A protein surface that mixes charged and oily side chains poses an awkward problem: a binder has to cover the greasy parts without stranding charges away from water. The site here, a largely helical patch on an SgrR family transcriptional regulator from Bacillaceae, was such a surface, and the binder was a nanobody. All structures and outcomes below came from computational prediction, and no binding was measured.

Target: MMRYGTYYLQLCDLFSTEDLIEVPLTRLAEEWKITTRYAKKIIQELHKQQIIEWTPGRGRGNLSKLRLLYDKHEVVIGLAKEHVRKRKIQEAFSVIQTHAPEVKENFVDWLSDPSL

Starting nanobody: QVQLVESGGRLVQTGGSLRLSCAASGDTRFLNRMGWFRQAPGKEREFVAAINWDVGRTYYADSVAGRFTISRDNAKNTVALQMNSLKPEDTAIYYCAASDRVMGPYEFDYWGQGTQVTVSS

The two are predicted to dock like this:
Amino acid sequence: MMRYGTYYLQLCDLFSTEDLIEVPLTRLAEEWKITTRYAKKIIQELHKQQIIEWTPGRGRGNLSKLRLLYDKHEVVIGLAKEHVRKRKIQEAFSVIQTHAPEVKENFVDWLSDPSL
Amino acid sequence: QVQLVESGGRLVQTGGSLRLSCAASGDTRFLNRMGWFRQAPGKEREFVAAINWDVGRTYYADSVAGRFTISRDNAKNTVALQMNSLKPEDTAIYYCAASDRVMGPYEFDYWGQGTQVTVSS
């Protein structure tokens, strides 16, 4: 499973209309119900893996600038396929239903294709 | 294991066009991305273009944007790279690559043997 992929999808959900996200890490920590230190670790890892662009805020309360580099639909489908490879079908549908139910028919077509 | 076979590399004149093709075979059900990299003599291998298999989103290096087009052929396991307005700087071995990862570093797990593209003045 791609590490922190669920947090990436939550960023997509929270900021679906923004090209450049400006948010304090404390706000993300509150949304994710984790410590700010852990939220920073998640953002650092996403940046290190080139999944997001990240410019840290300076000083207390300053806004981090984020850019999400991958389309939500491709990430949802890819994570769902990863669950199928591990024979975790229910988890695959859970990811789709939670983040992008509109891709469900595309995924079902892929899952049902006997040529694959 | 996934096997990738490139074709189409040859000598062309500056300003010309060329289409590369790559066929994937083997365990291709879980592929998420396919793409092209290139390596000129004495330089590091660099990303050229990629396409997401399911949604069709394309990605391009700045150096080729507007000139190259990656597409998925009618065969589900084949991608093509249409290269227009070719420059001598495009001279390189072009490698097809594939990954079963949806995002993360531009590291691909499967690689072809490469096809030579040479652009003459």

Residues are numbered sequentially along each chain, rather than by an antibody scheme. Each replacement was made in the nanobody and judged against the current lead, initially the starting sequence.

## Design 1: M103F

In CDR3, M103 nestled among the target's Y8, I51, Y70 and V75. Phenylalanine was predicted to stabilize the complex and became part of the lead. Its ring kept target I51, Y70 and V75 and traded Y8 for M1 and G5, probably filling this hydrophobic pocket better.

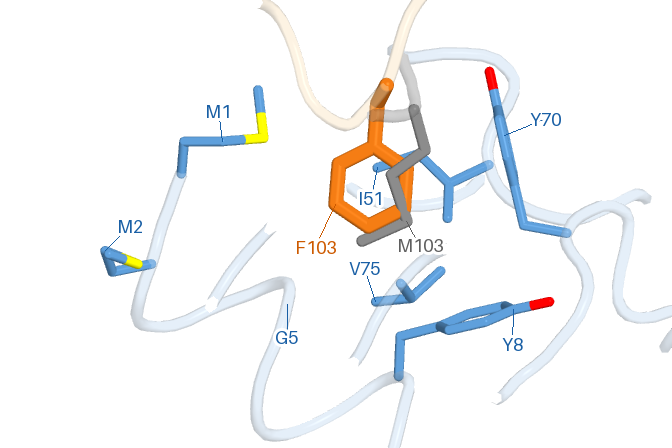
M103F, with the old side chain gray, the new one orange, and target residues including I51, Y70 and V75 blue. Dashes in these pictures mark polar contacts in a single prediction; the text counts only contacts that most of the models share.

## Design 2: R29G

R29, in CDR1, lay against target W110, L111 and L116 and hydrogen-bonded to the target's backbone. Glycine left predicted binding about the same. Only the bond from its own backbone to target W110 survived, suggesting that the side chain added little.

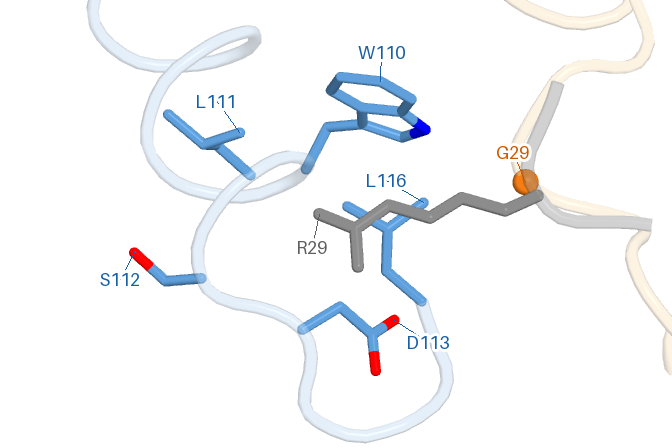
R29G beside target W110, L111 and L116.

## Design 3: F30R

Next door, F30 rested on the target's K81, V84, R85 and W110. With arginine, the design was expected to be a far weaker binder. The packing vanished, as did the salt bridge from nanobody D100 to target R85. Placing a positive charge beside R85 probably compounded the loss of the ring.

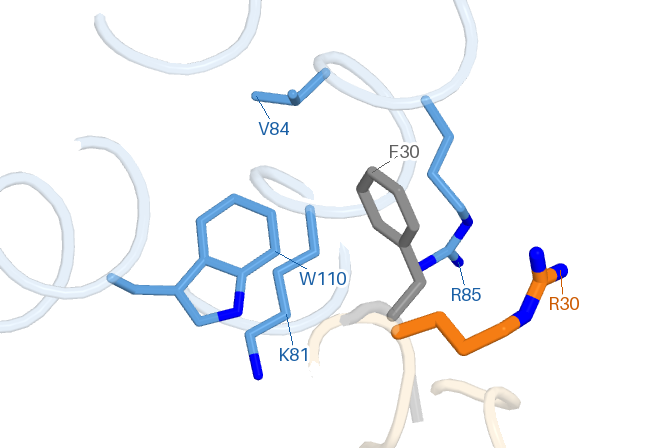
F30R with target K81, V84, R85 and W110.

## Design 4: F103Y

Tyrosine added a hydroxyl to the ring lying against target M1, G5, I51, Y70 and V75. The predicted effect was negative. Y103 hydrogen-bonded to the backbone of target M1 and M2 but left G5 and V75, while nanobody V102 lost V75 and L79. Accommodating the hydroxyl apparently cost hydrophobic packing.

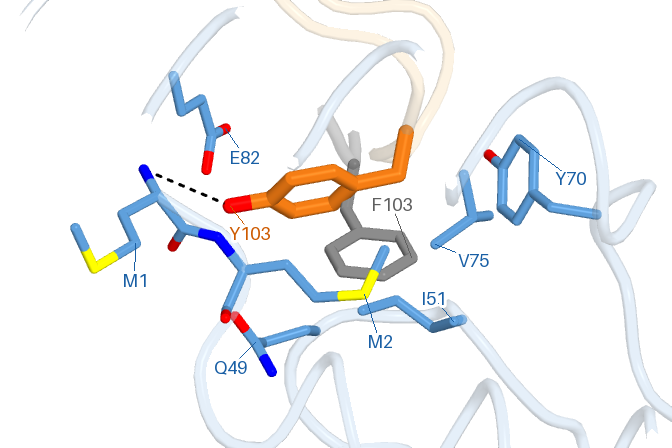
F103Y among target M1, M2, I51, Y70 and V75.

## Design 5: D100N

D100, in CDR3, formed a salt bridge with target R85. Its neutral counterpart, asparagine, made little predicted difference. N100 held no steady contact, so the bridge seemed dispensable, perhaps because water competes well for these charges.

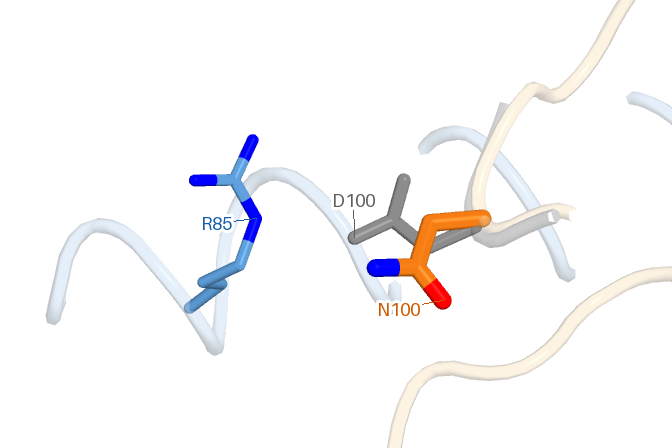
D100N near target R85.

## Design 6: D54A

Another aspartate, D54 in CDR2, touched target I77 and paired with K81. Alanine was predicted to destabilize the complex severely. It only grazed target E74, and the nanobody shifted, losing contacts from R29, F30 and N52 while CDR2 leaned onto target Y70. This aspartate probably held the loops in register.

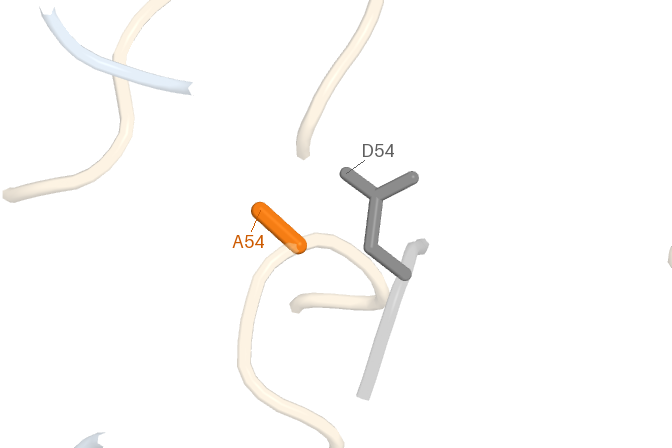
D54A, with the old binder laid onto the new pose and no target residue close enough to draw.

## Design 7: Y106R

Y106, in CDR3, had no lasting contact with the target. The predicted effect of arginine was neutral. It found no partner either, consistent with a position outside the interface.

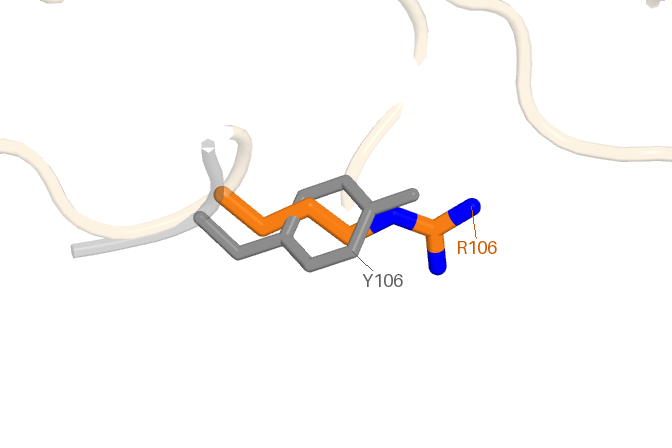
Y106R, with no target residue close enough to draw.

## Design 8: W53I

W53, in CDR2, likewise made no steady target contact. The isoleucine version was expected to be a stronger binder and became the current lead. I53 did not engage the target, but nanobody N32 gained a hydrogen bond to target K81. Removing bulk may have let neighboring loops settle, though the contacts do not establish this.

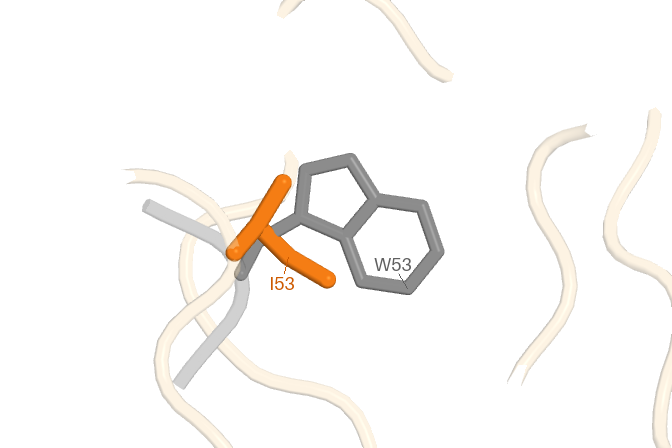
W53I, with the target too distant to be drawn.

## Design 9: V102I

V102, in CDR3, sat on the target helix at V75, G78 and L79. Isoleucine was predicted to bind about equally well. It touched the same residues, so its extra carbon apparently fitted without adding anything.

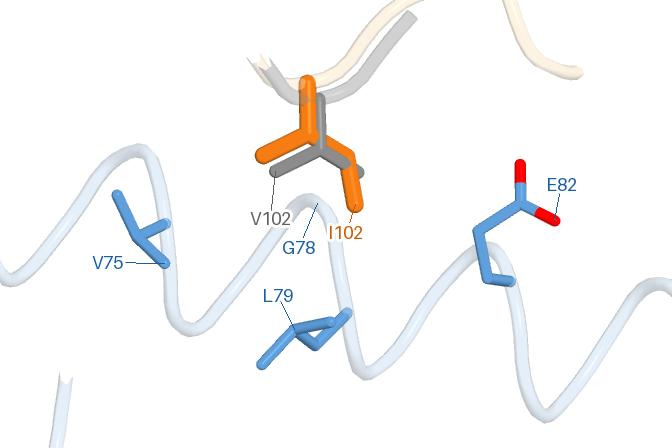
V102I against target V75, G78 and L79.

## Design 10: V102H

Histidine was then tried on that same patch of target V75, G78 and L79. The predicted effect was strongly negative. H102 exchanged V75 for E82, nanobody F103 lost target Y70, and the R33 salt bridge to target E74 broke. A polar ring probably fitted poorly where aliphatic side chains had sat comfortably.

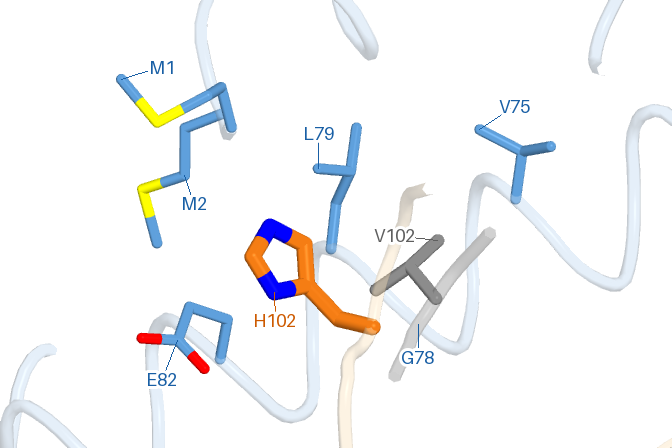
V102H with target V75, G78, L79 and E82.

## Design 11: G104L

G104, in CDR3, hydrogen-bonded through its backbone to target Y70. Leucine was predicted to destabilize the complex, although it kept that bond and added contact with target Q49. The contacts leave this unexplained; the loop may need glycine's conformational freedom.

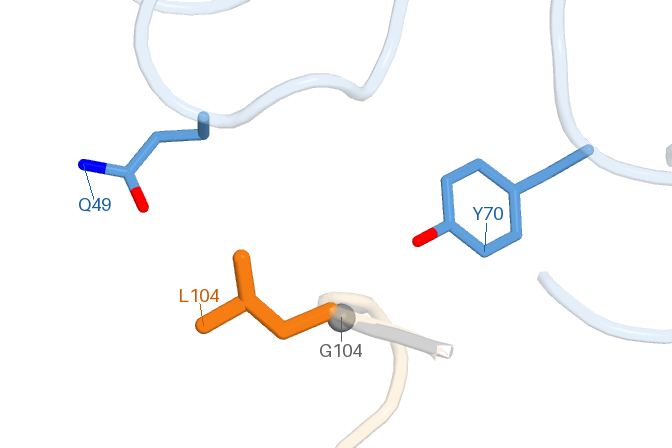
G104L near target Q49 and Y70.

## Design 12: L31I

L31, in CDR1, also used its backbone, bonding to target K81. Swapping in isoleucine had no clear predicted effect. The bond persisted, as suits an interaction that needs no particular side chain.

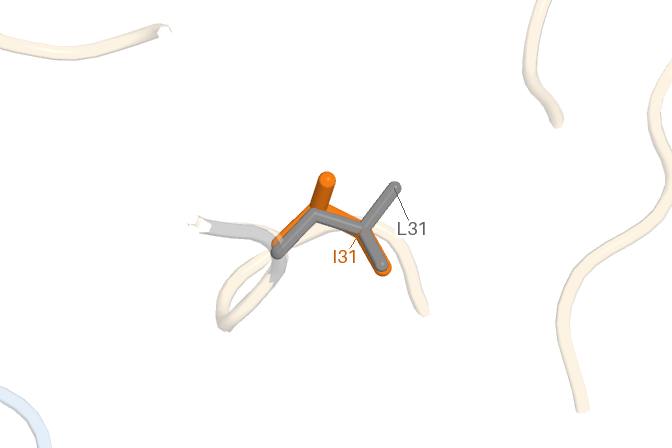
L31I, with no target residue near enough to show.

## Design 13: R29K

In the current lead, R29 touched target W110 and L116 and made its backbone bond to W110. With lysine, predicted stability was essentially unchanged. K29 kept those contacts and bonded to the backbone of target W110, L111 and D113, again suggesting that side-chain bonds here counted for little.

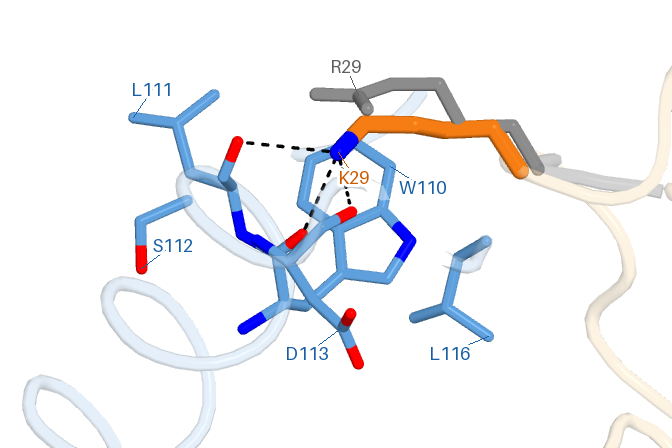
R29K beside target W110, L111, D113 and L116.

## Design 14: N32S

N32, in CDR1, hydrogen-bonded to target K81. Serine gave what was expected to be a weaker binder. It scarcely reached K81, probably being too short, and the salt bridge between nanobody R33 and target E74 also disappeared.

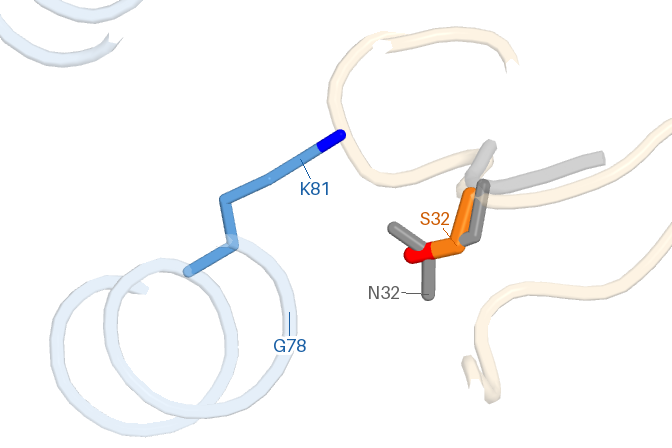
N32S near target G78 and K81.

## Design 15: P105R

P105, in CDR3, leaned on target Y70. The predicted effect of arginine was positive, and this design became the current lead. R105 still packed on Y70, bonded to it through its backbone, and reached the backbone of target L69 with its side chain. Arginine offers hydrogen-bond donors that proline lacks, which plausibly explains the gain.

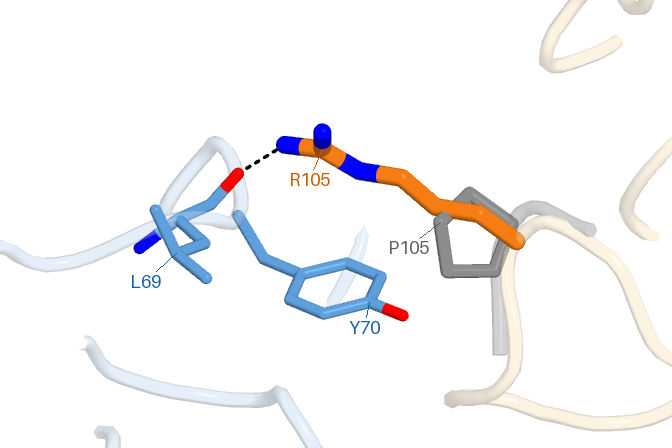
P105R with target L69 and Y70.

## Design 16: Y59K

Y59, in CDR2, donated a hydrogen bond to target E74. Lysine was predicted to destabilize the complex. Despite its complementary charge, it made no steady contact, and nanobody R33 lost its bridge to E74. The rigid tyrosine probably positioned its donor more reliably.

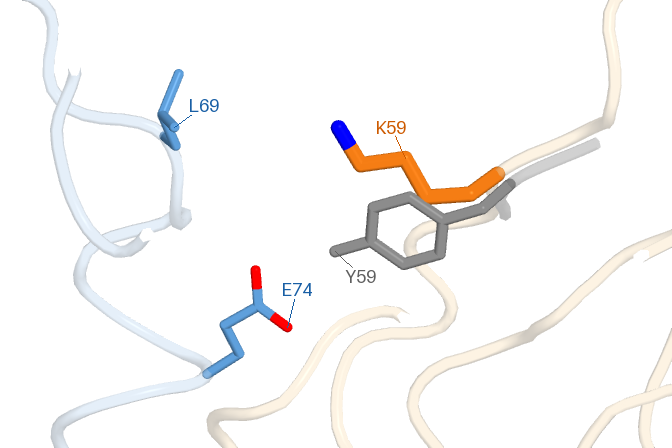
Y59K near target L69 and E74.

## Design 17: F103L

F103 now touched target M1, G5, Y8, I51, Y70 and V75. The leucine design was expected to be a much weaker binder. The prediction could not place it reliably on the target, so its contacts are unknown. Leucine may lack both the reach of methionine and the broad face of phenylalanine.

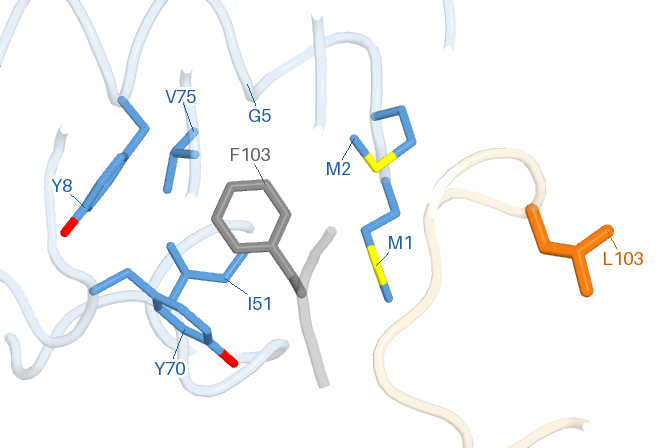
F103L laid onto the earlier design's pose, among target residues including Y8, I51, Y70 and V75.

## Design 18: R29W

R29 still lay along target W110 and L116, with its backbone bonded to W110. Tryptophan was predicted to destabilize the complex sharply. W29 made no steady contact, the pose moved, and nanobody R33 and V55 lost target E74. Since glycine and lysine were tolerated, rigid bulk was the likely problem.

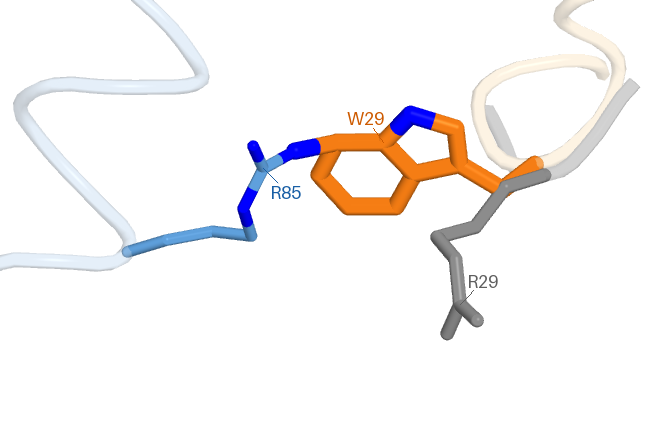
R29W near target R85, with the old binder laid onto the new pose.

## What the target wants

The best design was design 15, carrying W53I/M103F/P105R. It had a confidently modelled interface and was expected to be a far stronger binder than the starting nanobody.

Final nanobody: QVQLVESGGRLVQTGGSLRLSCAASGDTRFLNRMGWFRQAPGKEREFVAAINIDVGRTYYADSVAGRFTISRDNAKNTVALQMNSLKPEDTAIYYCAASDRVFGRYEFDYWGQGTQVTVSS

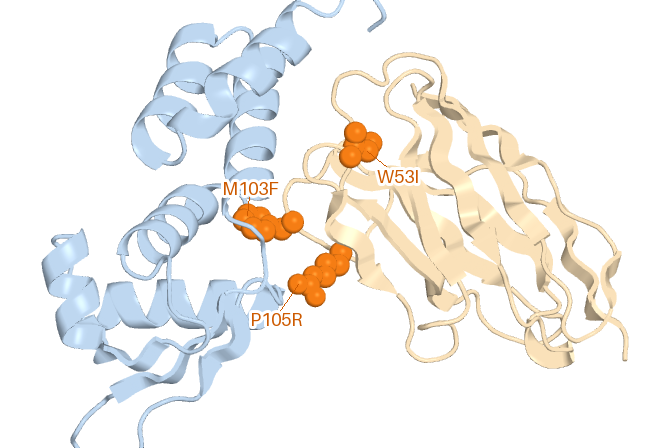
The final complex, with the target pale blue, the binder pale orange, and side chains changed from the start as orange spheres.

The predictions favor hydrophobic anchors at both ends of the site: nanobody F103 in the pocket around target I51, Y70 and V75, and F30 against target V84 and W110. Beside F103, they favor valine or isoleucine at 102, glycine at 104, and arginine over proline at 105 to engage target L69 and Y70.

Between the anchors, they favor well-placed polar groups, with nanobody D54 and N32 meeting target K81 and Y59 meeting target E74. The bridge from D100 to target R85 appears optional. Away from direct contact, isoleucine is preferred to tryptophan at nanobody position 53.

The predictions argue against polar rings at nanobody positions 102 and 103, leucine at 103 or 104, a positive charge at 30, and a bulky ring at the otherwise forgiving position 29.